# An antibody Fv against a DUF4258 domain-containing protein

The target was a DUF4258 domain-containing protein from the Patescibacteria group.

Target sequence: MFYFTKYAENKFDILNKHKVFFRREQVEDAVACPDKQGRKAGLLTAEKDGVKVIYKKEEGVIKIITFYPVKNV

Starting Fv, numbered sequentially along each chain: VH: QVQLVQSGAEVKKPGASVKVSCKAFGYTSTVYVMHWVRQAPGQGLEWVGWILSYDDDTNYAQKFQGRVTMTRDTSISTAYMELSRLRSDDTAVYYCARDDLDNPENVIWGQGTMVTVSS VL: DIQMTQSPSSVSASVGDRVTIACRASESIGDNLNWYQQRPGKAPQLLIYAASNLASGVPSRFSGSGSGTDFTLTINSLQPEDFATYYCQQYDSKEWTFGGGTKLEIK

A model of the two together, with the target as the first chain:
């Protein structure tokens, strides 16, 4: 089960103003089926299809903290 | 354009406490990890702990557990590290280092705060 | 915890030289490694993140490589401003761990 923080919900609008368009399901898919996984402090990271997601697992919930575009390499 | 400005140098006696501040300027993102790192004279870098801006969760290195407290005041964009029961081997430069979760290539350090503990 | 072993502890080199600094993690950290430069009396500054990516404003003569446990920082064609101390740092675990540092001195 995915939960987007208020900050993460706002990221869709912020990025849209800069012509960067991600769908909620893209962000969720990157976490569920990542091309690349990682860690940062007490947080987890996932990358897929030009998006990098920072998230945390809490009691069966996947909490999306933020996400941003990354360059495809 | 972004920067972290720390409070001034402190001289303390053993057994006292010190509270170092770290104020952020020029940031647009409010999602970050604030790390604290110290460096004793002529020595390497030693991690003290972090605080998450998201929920104020903290994590401290085991050697500091019970002596360090990290807090934030969001109204003035300032993070704090308080270290208690000071002893001479706590003498070091204390740095804040901000890892912006919206941009991993943006790890910015404060200028450092010298804390001297002497009798 | 994850130990970071950095070598050499110091190196003496001339302007124009190529220098390589090694860093080894006690367990796999993927590519979760930063390199920092620290000039005397100054705070560390980020050079390389995620093992191989240049931080903004860092000259292209710096490069990083490696993954897993073995990592390398390379400086091609040393400049006078490159004489400083360099640290590797892992961020794979909940805490940061730094290498012991490499002091780069002018010959």
């Amino acid at each position: 089960m995915f939960y987007f923080t208020k900050y993460a919900e706002n990221k869709f609008d912020i990025l849209n103003k800069h012509k960067v368009f991600f769908r909620r399901e893209q962000v969720e898919d990157a976490v569920a089926c990542p091309d690349k996984q990682g860690r940062k402090a007490g947080l987890l990271t996932a990358e897929k299809d030009g998006v990098k997601v920072i998230y945390k697992k809490e009691e069966g919930v996947i909490k999306i903290i933020t996400f941003y575009p990354v360059k495809n390499v | 354009q972004v920067q972290l400005v720390q409070s001034g140098a402190e001289v303390k006696k053993p057994g006292a406490s010190v509270k170092v501040s770290c104020k952020a300027f020029g940031y647009t993102s409010t999602v970050y990890v604030m790390h604290w790192v110290r460096q004793a004279p002529g020595q390497g870098l030693e991690w003290v702990g972090w605080i998450l801006s998201y929920d104020d969760d903290t994590n401290y290195a085991q050697k500091f557990q019970g002596r360090v407290t990290m807090t934030r005041d969001t109204s003035i964009s300032t993070a704090y590290m308080e270290l208690s029961r000071l002893r001479s081997d706590d003498t070091a430069v204390y740095y804040c280092a901000r890892d912006d979760l919206d941009n991993p290539e943006n790890v910015i350090w404060g200028q450092g705060t010298m804390v001297t503990v002497s009798s | 915890d994850i130990q970071m072993t950095q070598s050499p502890s110091s190196v003496s080199a001339s302007v124009g030289d190529r220098v390589t600094i090694a860093c080894r993690a006690s367990e796999s950290i993927g590519d979760n490694l930063n390199w920092y430069q620290q000039r005397p009396g100054k705070a560390p500054q980020l050079l390389i993140y995620a093992a191989s990516n240049l931080a903004s404003g860092v000259p292209s003569r710096f490069s990083g490589s490696g993954s897993g446990t073995d990592f390398t920082l390379t400086i091609n064609s040393l400049q006078p401003e490159d004489f400083a101390t360099y640290y590797c740092q892992q961020y794979d675990s909940k805490e940061w761990t730094f290498g012991g540092g490499t002091k780069l001195e002018i010959k």

Nothing here was measured; all structures and effects on binding are computed predictions.

## Heavy-chain loops at target Y7

The first mutant carried heavy-chain D102V, in CDR-H3. The aspartate had rested against target Y7 and T66, hydrogen-bonded to both, and formed a salt bridge with target K11. Compared with the starting design, which served as the reference, the mutant was predicted to be a far weaker binder. It could not be placed reliably on the target. Valine offers neither a charge nor a hydrogen-bonding side chain, so it probably left this polar site unsatisfied.

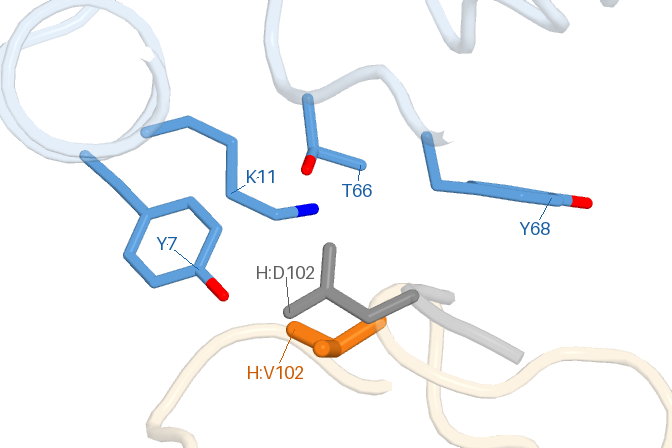
Heavy-chain D102V, with the old side chain in gray, the new one in orange, and target Y7, K11, T66 and Y68 in blue. Each close-up shows one of several predicted models, with close polar atoms joined by dashes; the text follows the consensus of the predictions, so the two can differ.

Heavy-chain V31W replaced a CDR-H1 valine that lay against target Y7. Predicted affinity after this mutation was reduced. No dependable binding geometry emerged, but the indole may have been too bulky for the space beside the target's ring.

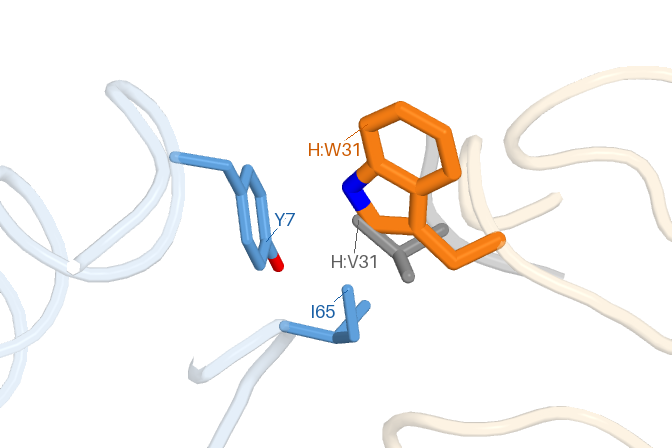
Heavy-chain V31W beside target Y7 and I65.

Heavy-chain V31Y exchanged the same valine, the neighbor of target Y7, for tyrosine. Against the reference, the computed outcome was a loss. The tyrosine still touched Y7, and heavy-chain D55 no longer sat near the like charge of target E58, so the contacts did not explain the decline. Together, the two mutants suggested that a compact side chain suited position 31, and valine stayed.

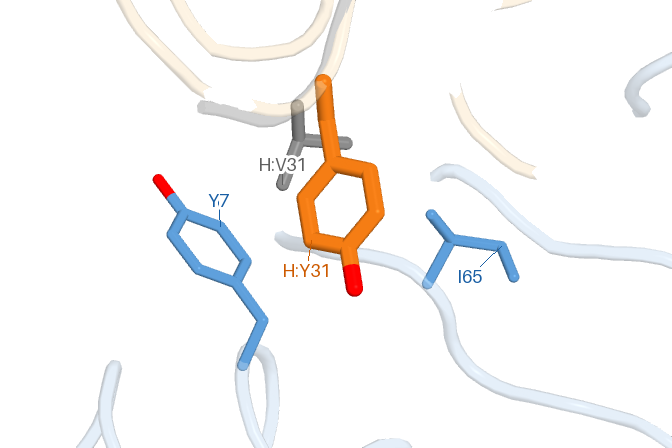
Heavy-chain V31Y beside target Y7 and I65.

## CDR-H2 over the target's strands

Heavy-chain Y54W altered a tyrosine that contacted target T5, K63 and I65 and hydrogen-bonded to K63. With this mutation, the complex was expected to be far less stable. The mutant's placement was uncertain; plausibly, the broader ring system did not fit where the tyrosine had lain.

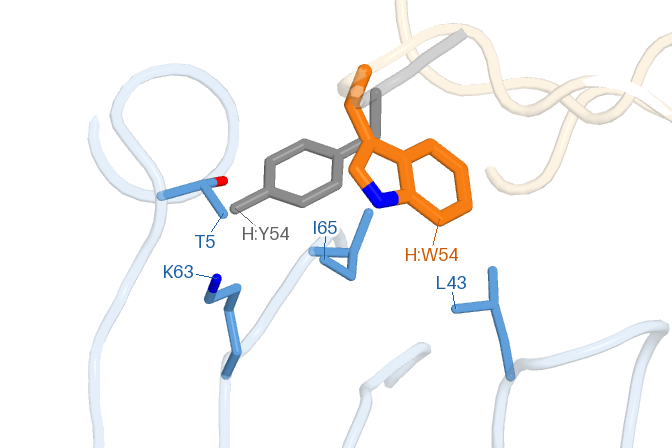
Heavy-chain Y54W, laid onto the earlier design's pose, with target T5, L43, K63 and I65.

Heavy-chain D55S removed a carboxylate that paired with target K56 but also lay near the acidic target E58. The mutant was modelled as a much weaker binder than the reference. Its structure on the target remained unsettled, but the result implied that attraction to K56 outweighed any repulsion from E58.

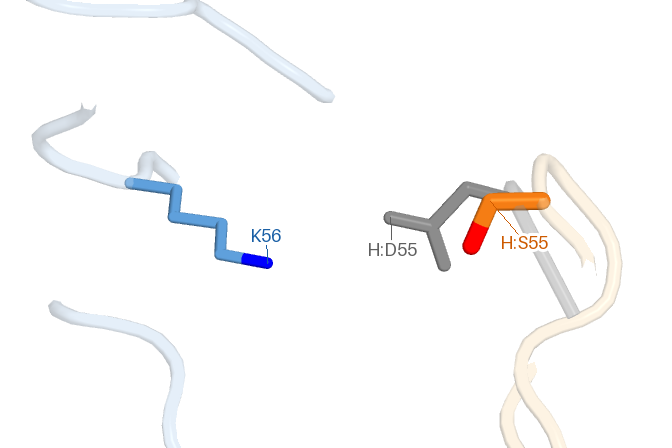
Heavy-chain D55S with target K56.

## CDR-H3 at target K40

Heavy-chain D99S changed an aspartate that leaned on target K40 and formed a salt bridge with it. Computed affinity fell. The serine held no lasting contact with the target, heavy-chain V33 and W50 lost touch with target A41, and W50 also left target G42. New hydrogen bonds joined the heavy-chain L101 backbone to target K40 and light-chain N32 to the target R39 backbone, while heavy-chain D102 met target Y68. These additions apparently did not make up for the lost charge pair and packing.

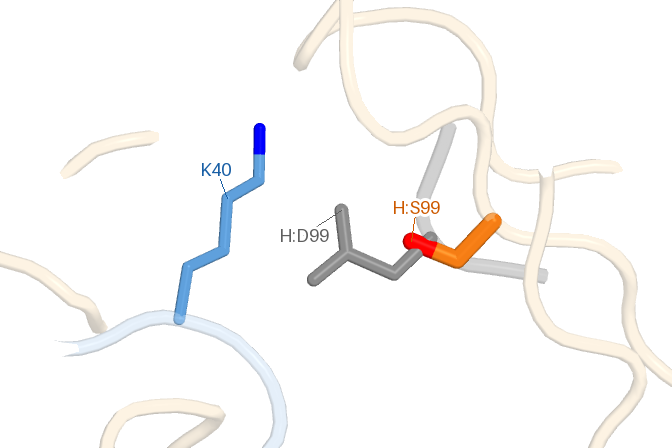
Heavy-chain D99S with target K40.

Heavy-chain D99E lengthened that same partner of target K40 by a methylene group. Relative to the reference, the predicted outcome was about even. Glutamate preserved both the packing and the salt bridge, and light-chain D92 added a backbone hydrogen bond to target R39. Charge therefore seemed to matter more than length at heavy-chain position 99. The starting design remained the reference.

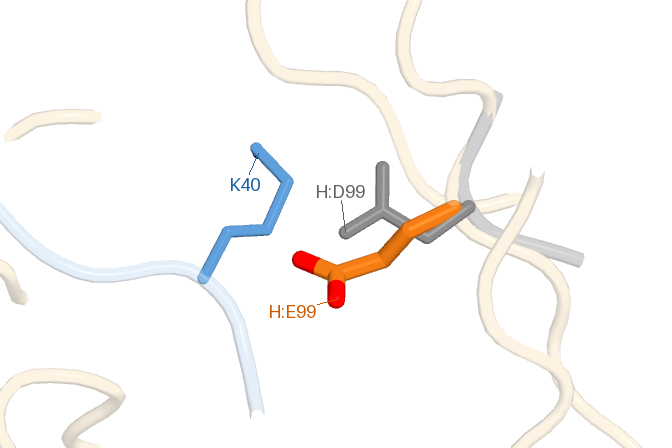
Heavy-chain D99E with target K40.

## The light chain at target G38 and R39

Light-chain D92W, in CDR-L3, replaced an aspartate that formed a salt bridge with target R39. With tryptophan there, the complex was predicted to be more stable, and this mutant became the reference. The indole lay against R39, while light-chain K94 took over from heavy-chain W50 in contacting target G42. Arginine offers an aromatic ring both a flat guanidinium group and an aliphatic stem, and covering that surface may have been worth more than the ion pair.

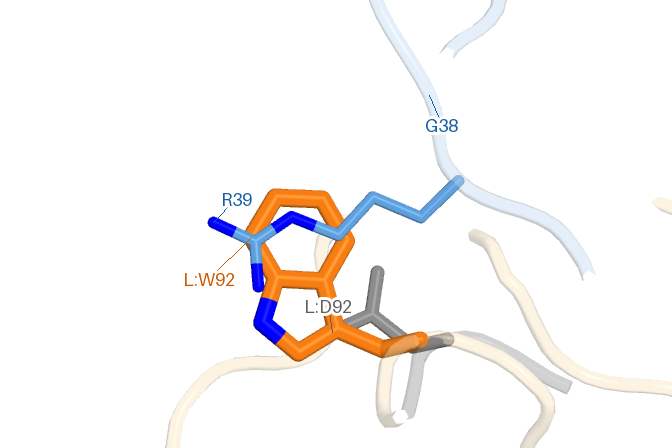
Light-chain D92W beside target G38 and R39.

Light-chain N32D placed a charge on a CDR-L1 residue that only grazed target G38 and R39. The mutant was a weaker predicted binder than the new reference and was dropped. Aspartate made the same marginal contact, and heavy-chain W50 returned to target G42, leaving no clear structural cause. A carboxylate may have given up hydration here without gaining a salt bridge.

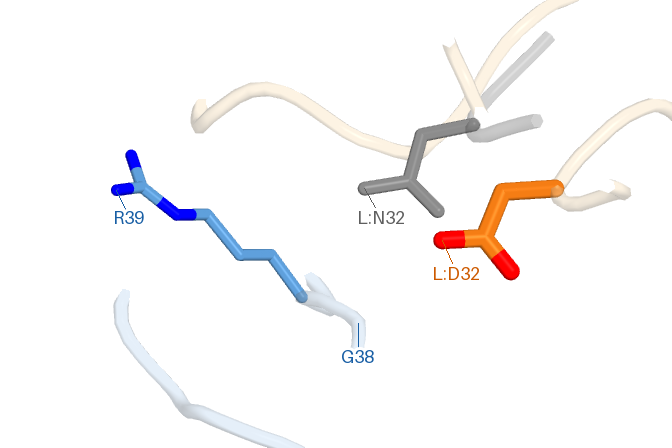
Light-chain N32D beside target G38 and R39.

## The heavy chain near target I65 and T66

Heavy-chain Y54F removed the hydroxyl from a tyrosine that, in the current reference, touched target K63 and I65 without its earlier hydrogen bond. Modelled affinity improved, and the mutation joined light-chain D92W in the reference. The phenyl ring settled against target L43 and I65. Heavy-chain L52 gave up its contact with L43, and light-chain Y91 came to rest on target K40. Considered alongside the tryptophan mutant, this suggested that the aliphatic patch preferred a nonpolar ring of modest size.

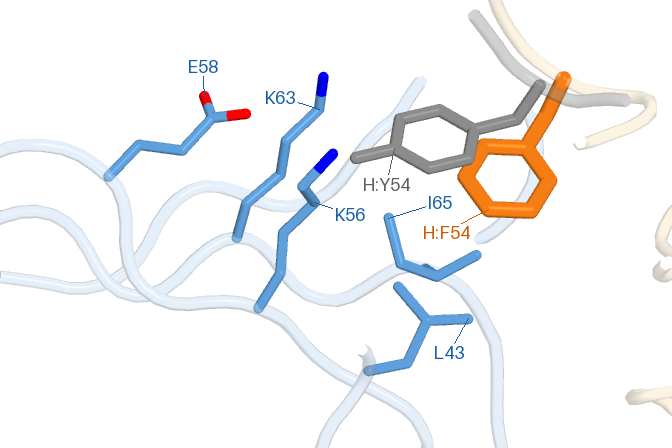
Heavy-chain Y54F among target L43, K56, E58, K63 and I65.

Heavy-chain D102G deleted the side chain that hydrogen-bonded to target Y7 and T66 and paired with target K11. Set against the reference, the computed outcome was a large loss. Glycine managed only a backbone hydrogen bond to K11, and light-chain N32 lost a hydrogen bond to the target R39 backbone. Because glycine adds no bulk, the missing carboxylate was the likeliest cause shared with the valine mutant.

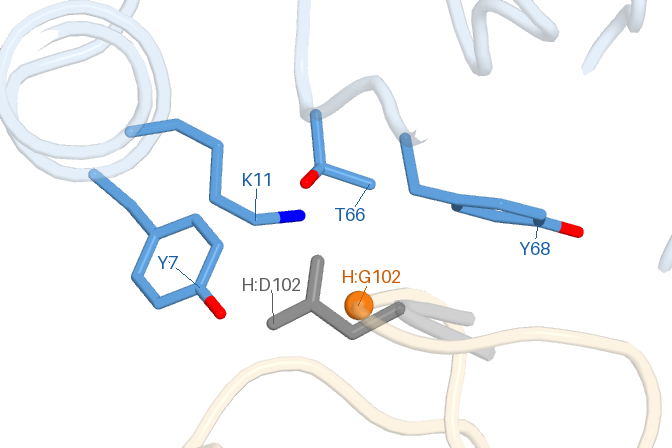
Heavy-chain D102G among target Y7, K11, T66 and Y68.

## CDR-L3 at target K40 and A41

Light-chain Y91W enlarged the ring that rested on target K40. The resulting complex was expected to be about as stable as before, and the mutation was not kept. Tryptophan merely brushed target R39. Light-chain D31 lost its salt bridge to target K36, and light-chain N32 and K94 lost their contacts with target R39 and G42, respectively. In the heavy chain, V31 reached target I65, W50 reached target G42, and D55 approached the like-charged target E58. The added packing may have roughly offset the losses.

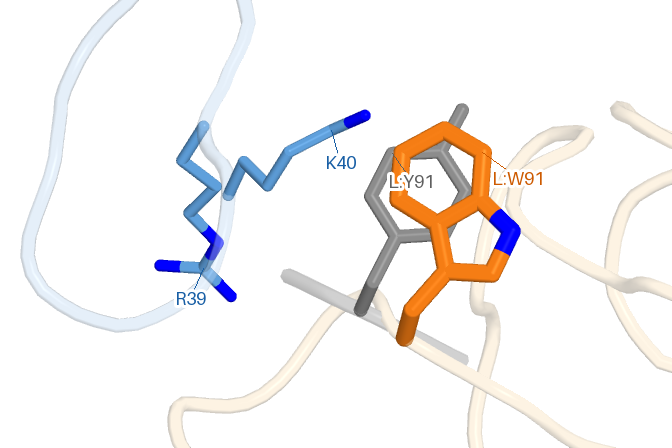
Light-chain Y91W with target R39 and K40.

Light-chain W96Y replaced a tryptophan that had no persistent contact with the target. Predicted affinity rose, and this mutant became the reference. The tyrosine lay against target A41 and hydrogen-bonded to its backbone. Farther away, heavy-chain T30 met target Y7 and heavy-chain L101 met target I54. The phenol probably presented a hydroxyl where the backbone of the target's loop could use it, a geometry the indole did not offer.

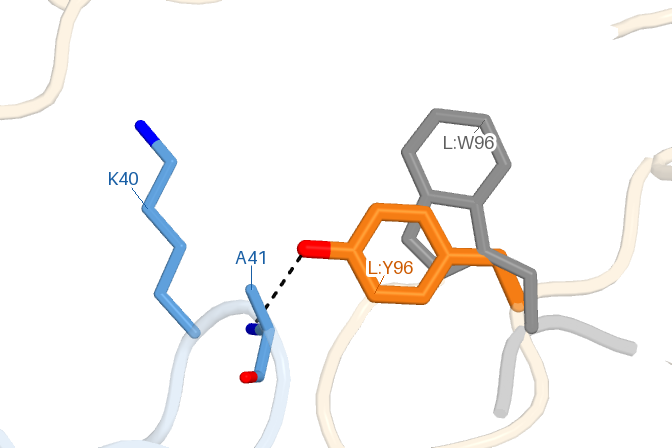
Light-chain W96Y with target K40 and A41.

## The CDR3 loops at target K11 and K40

Heavy-chain D102F substituted a phenyl ring for the carboxylate that still paired with target K11, hydrogen-bonded to target Y7 and touched target T66. The mutant was computed to bind far more weakly than the reference. It yielded no trustworthy arrangement with the target. As with valine and glycine, loss of the polar interactions was the probable reason, and the nearby target aromatics seemed to offer no compensation.

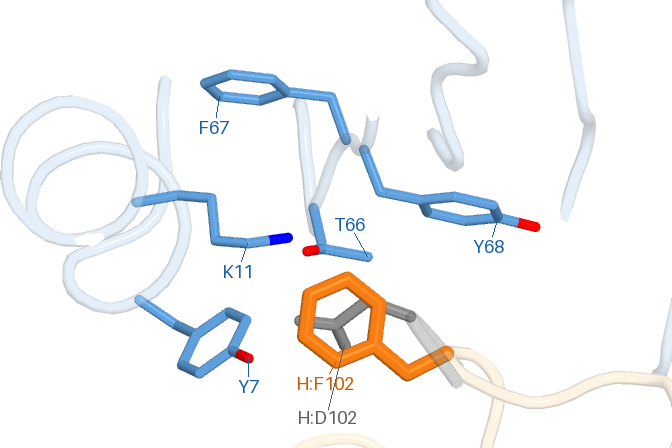
Heavy-chain D102F among target Y7, K11, T66, F67 and Y68.

Light-chain Y91W again replaced the tyrosine lying on target K40, now with light-chain Y96 present. With this reference as the point of comparison, the predicted outcome was a loss. The tryptophan stayed on K40, but light-chain W92 parted from target G38 and light-chain K94 from target G42. In both backgrounds the larger ring appeared to disturb neighboring light-chain contacts, and this time no new ones arose in exchange.

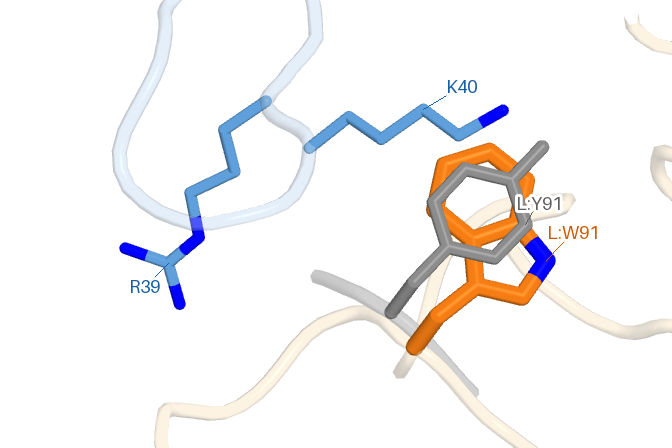
Light-chain Y91W beside target R39 and K40.

## The interface as a whole

The best design of the series combined heavy-chain Y54F with light-chain D92W and W96Y. It was predicted to bind far better than the starting Fv, and its interface was modelled with confidence.

Final Fv: VH: QVQLVQSGAEVKKPGASVKVSCKAFGYTSTVYVMHWVRQAPGQGLEWVGWILSFDDDTNYAQKFQGRVTMTRDTSISTAYMELSRLRSDDTAVYYCARDDLDNPENVIWGQGTMVTVSS VL: DIQMTQSPSSVSASVGDRVTIACRASESIGDNLNWYQQRPGKAPQLLIYAASNLASGVPSRFSGSGSGTDFTLTINSLQPEDFATYYCQQYWSKEYTFGGGTKLEIK

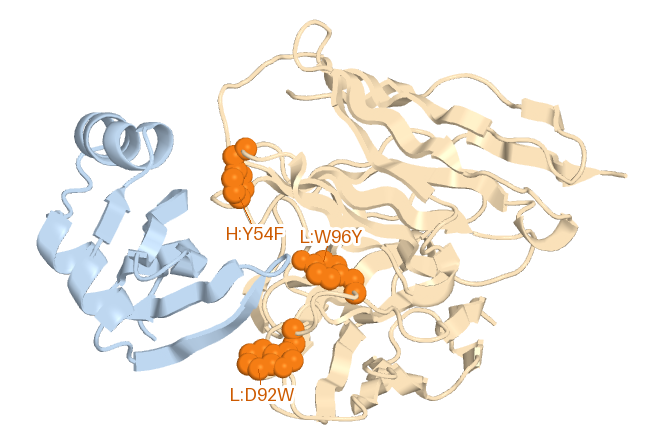
The final complex, with the target in pale blue, the binder in pale orange, and the side chains that differ from the start as orange spheres.

The predictions favored a binder that met the target's lysines with acidic side chains: heavy-chain D102 at target K11, heavy-chain D55 at target K56, and either aspartate or glutamate at heavy-chain position 99 for target K40. Of these, D102, which also hydrogen-bonded to target Y7, and D55 were the costliest to lose. Light-chain D31 paired similarly with target K36, although it was never varied.

Elsewhere, they favored aromatic rings matched to the local surface. These were phenylalanine at heavy-chain position 54 against target L43 and I65, tryptophan at light-chain position 92 over target G38 and R39, and tyrosine at light-chain position 96 for the target A41 backbone. A compact valine at heavy-chain position 31 suited target Y7, and tyrosine at light-chain position 91 suited target K40.

The predictions argued against removing the heavy-chain carboxylates at positions 55, 99 and 102, and against added bulk at heavy-chain positions 31 and 54. Tryptophan at light-chain position 91 was neutral at best. Nor did every positive charge call for an acid: near target R39, tryptophan at light-chain position 92 and asparagine at light-chain position 32 were each predicted to serve better than aspartate.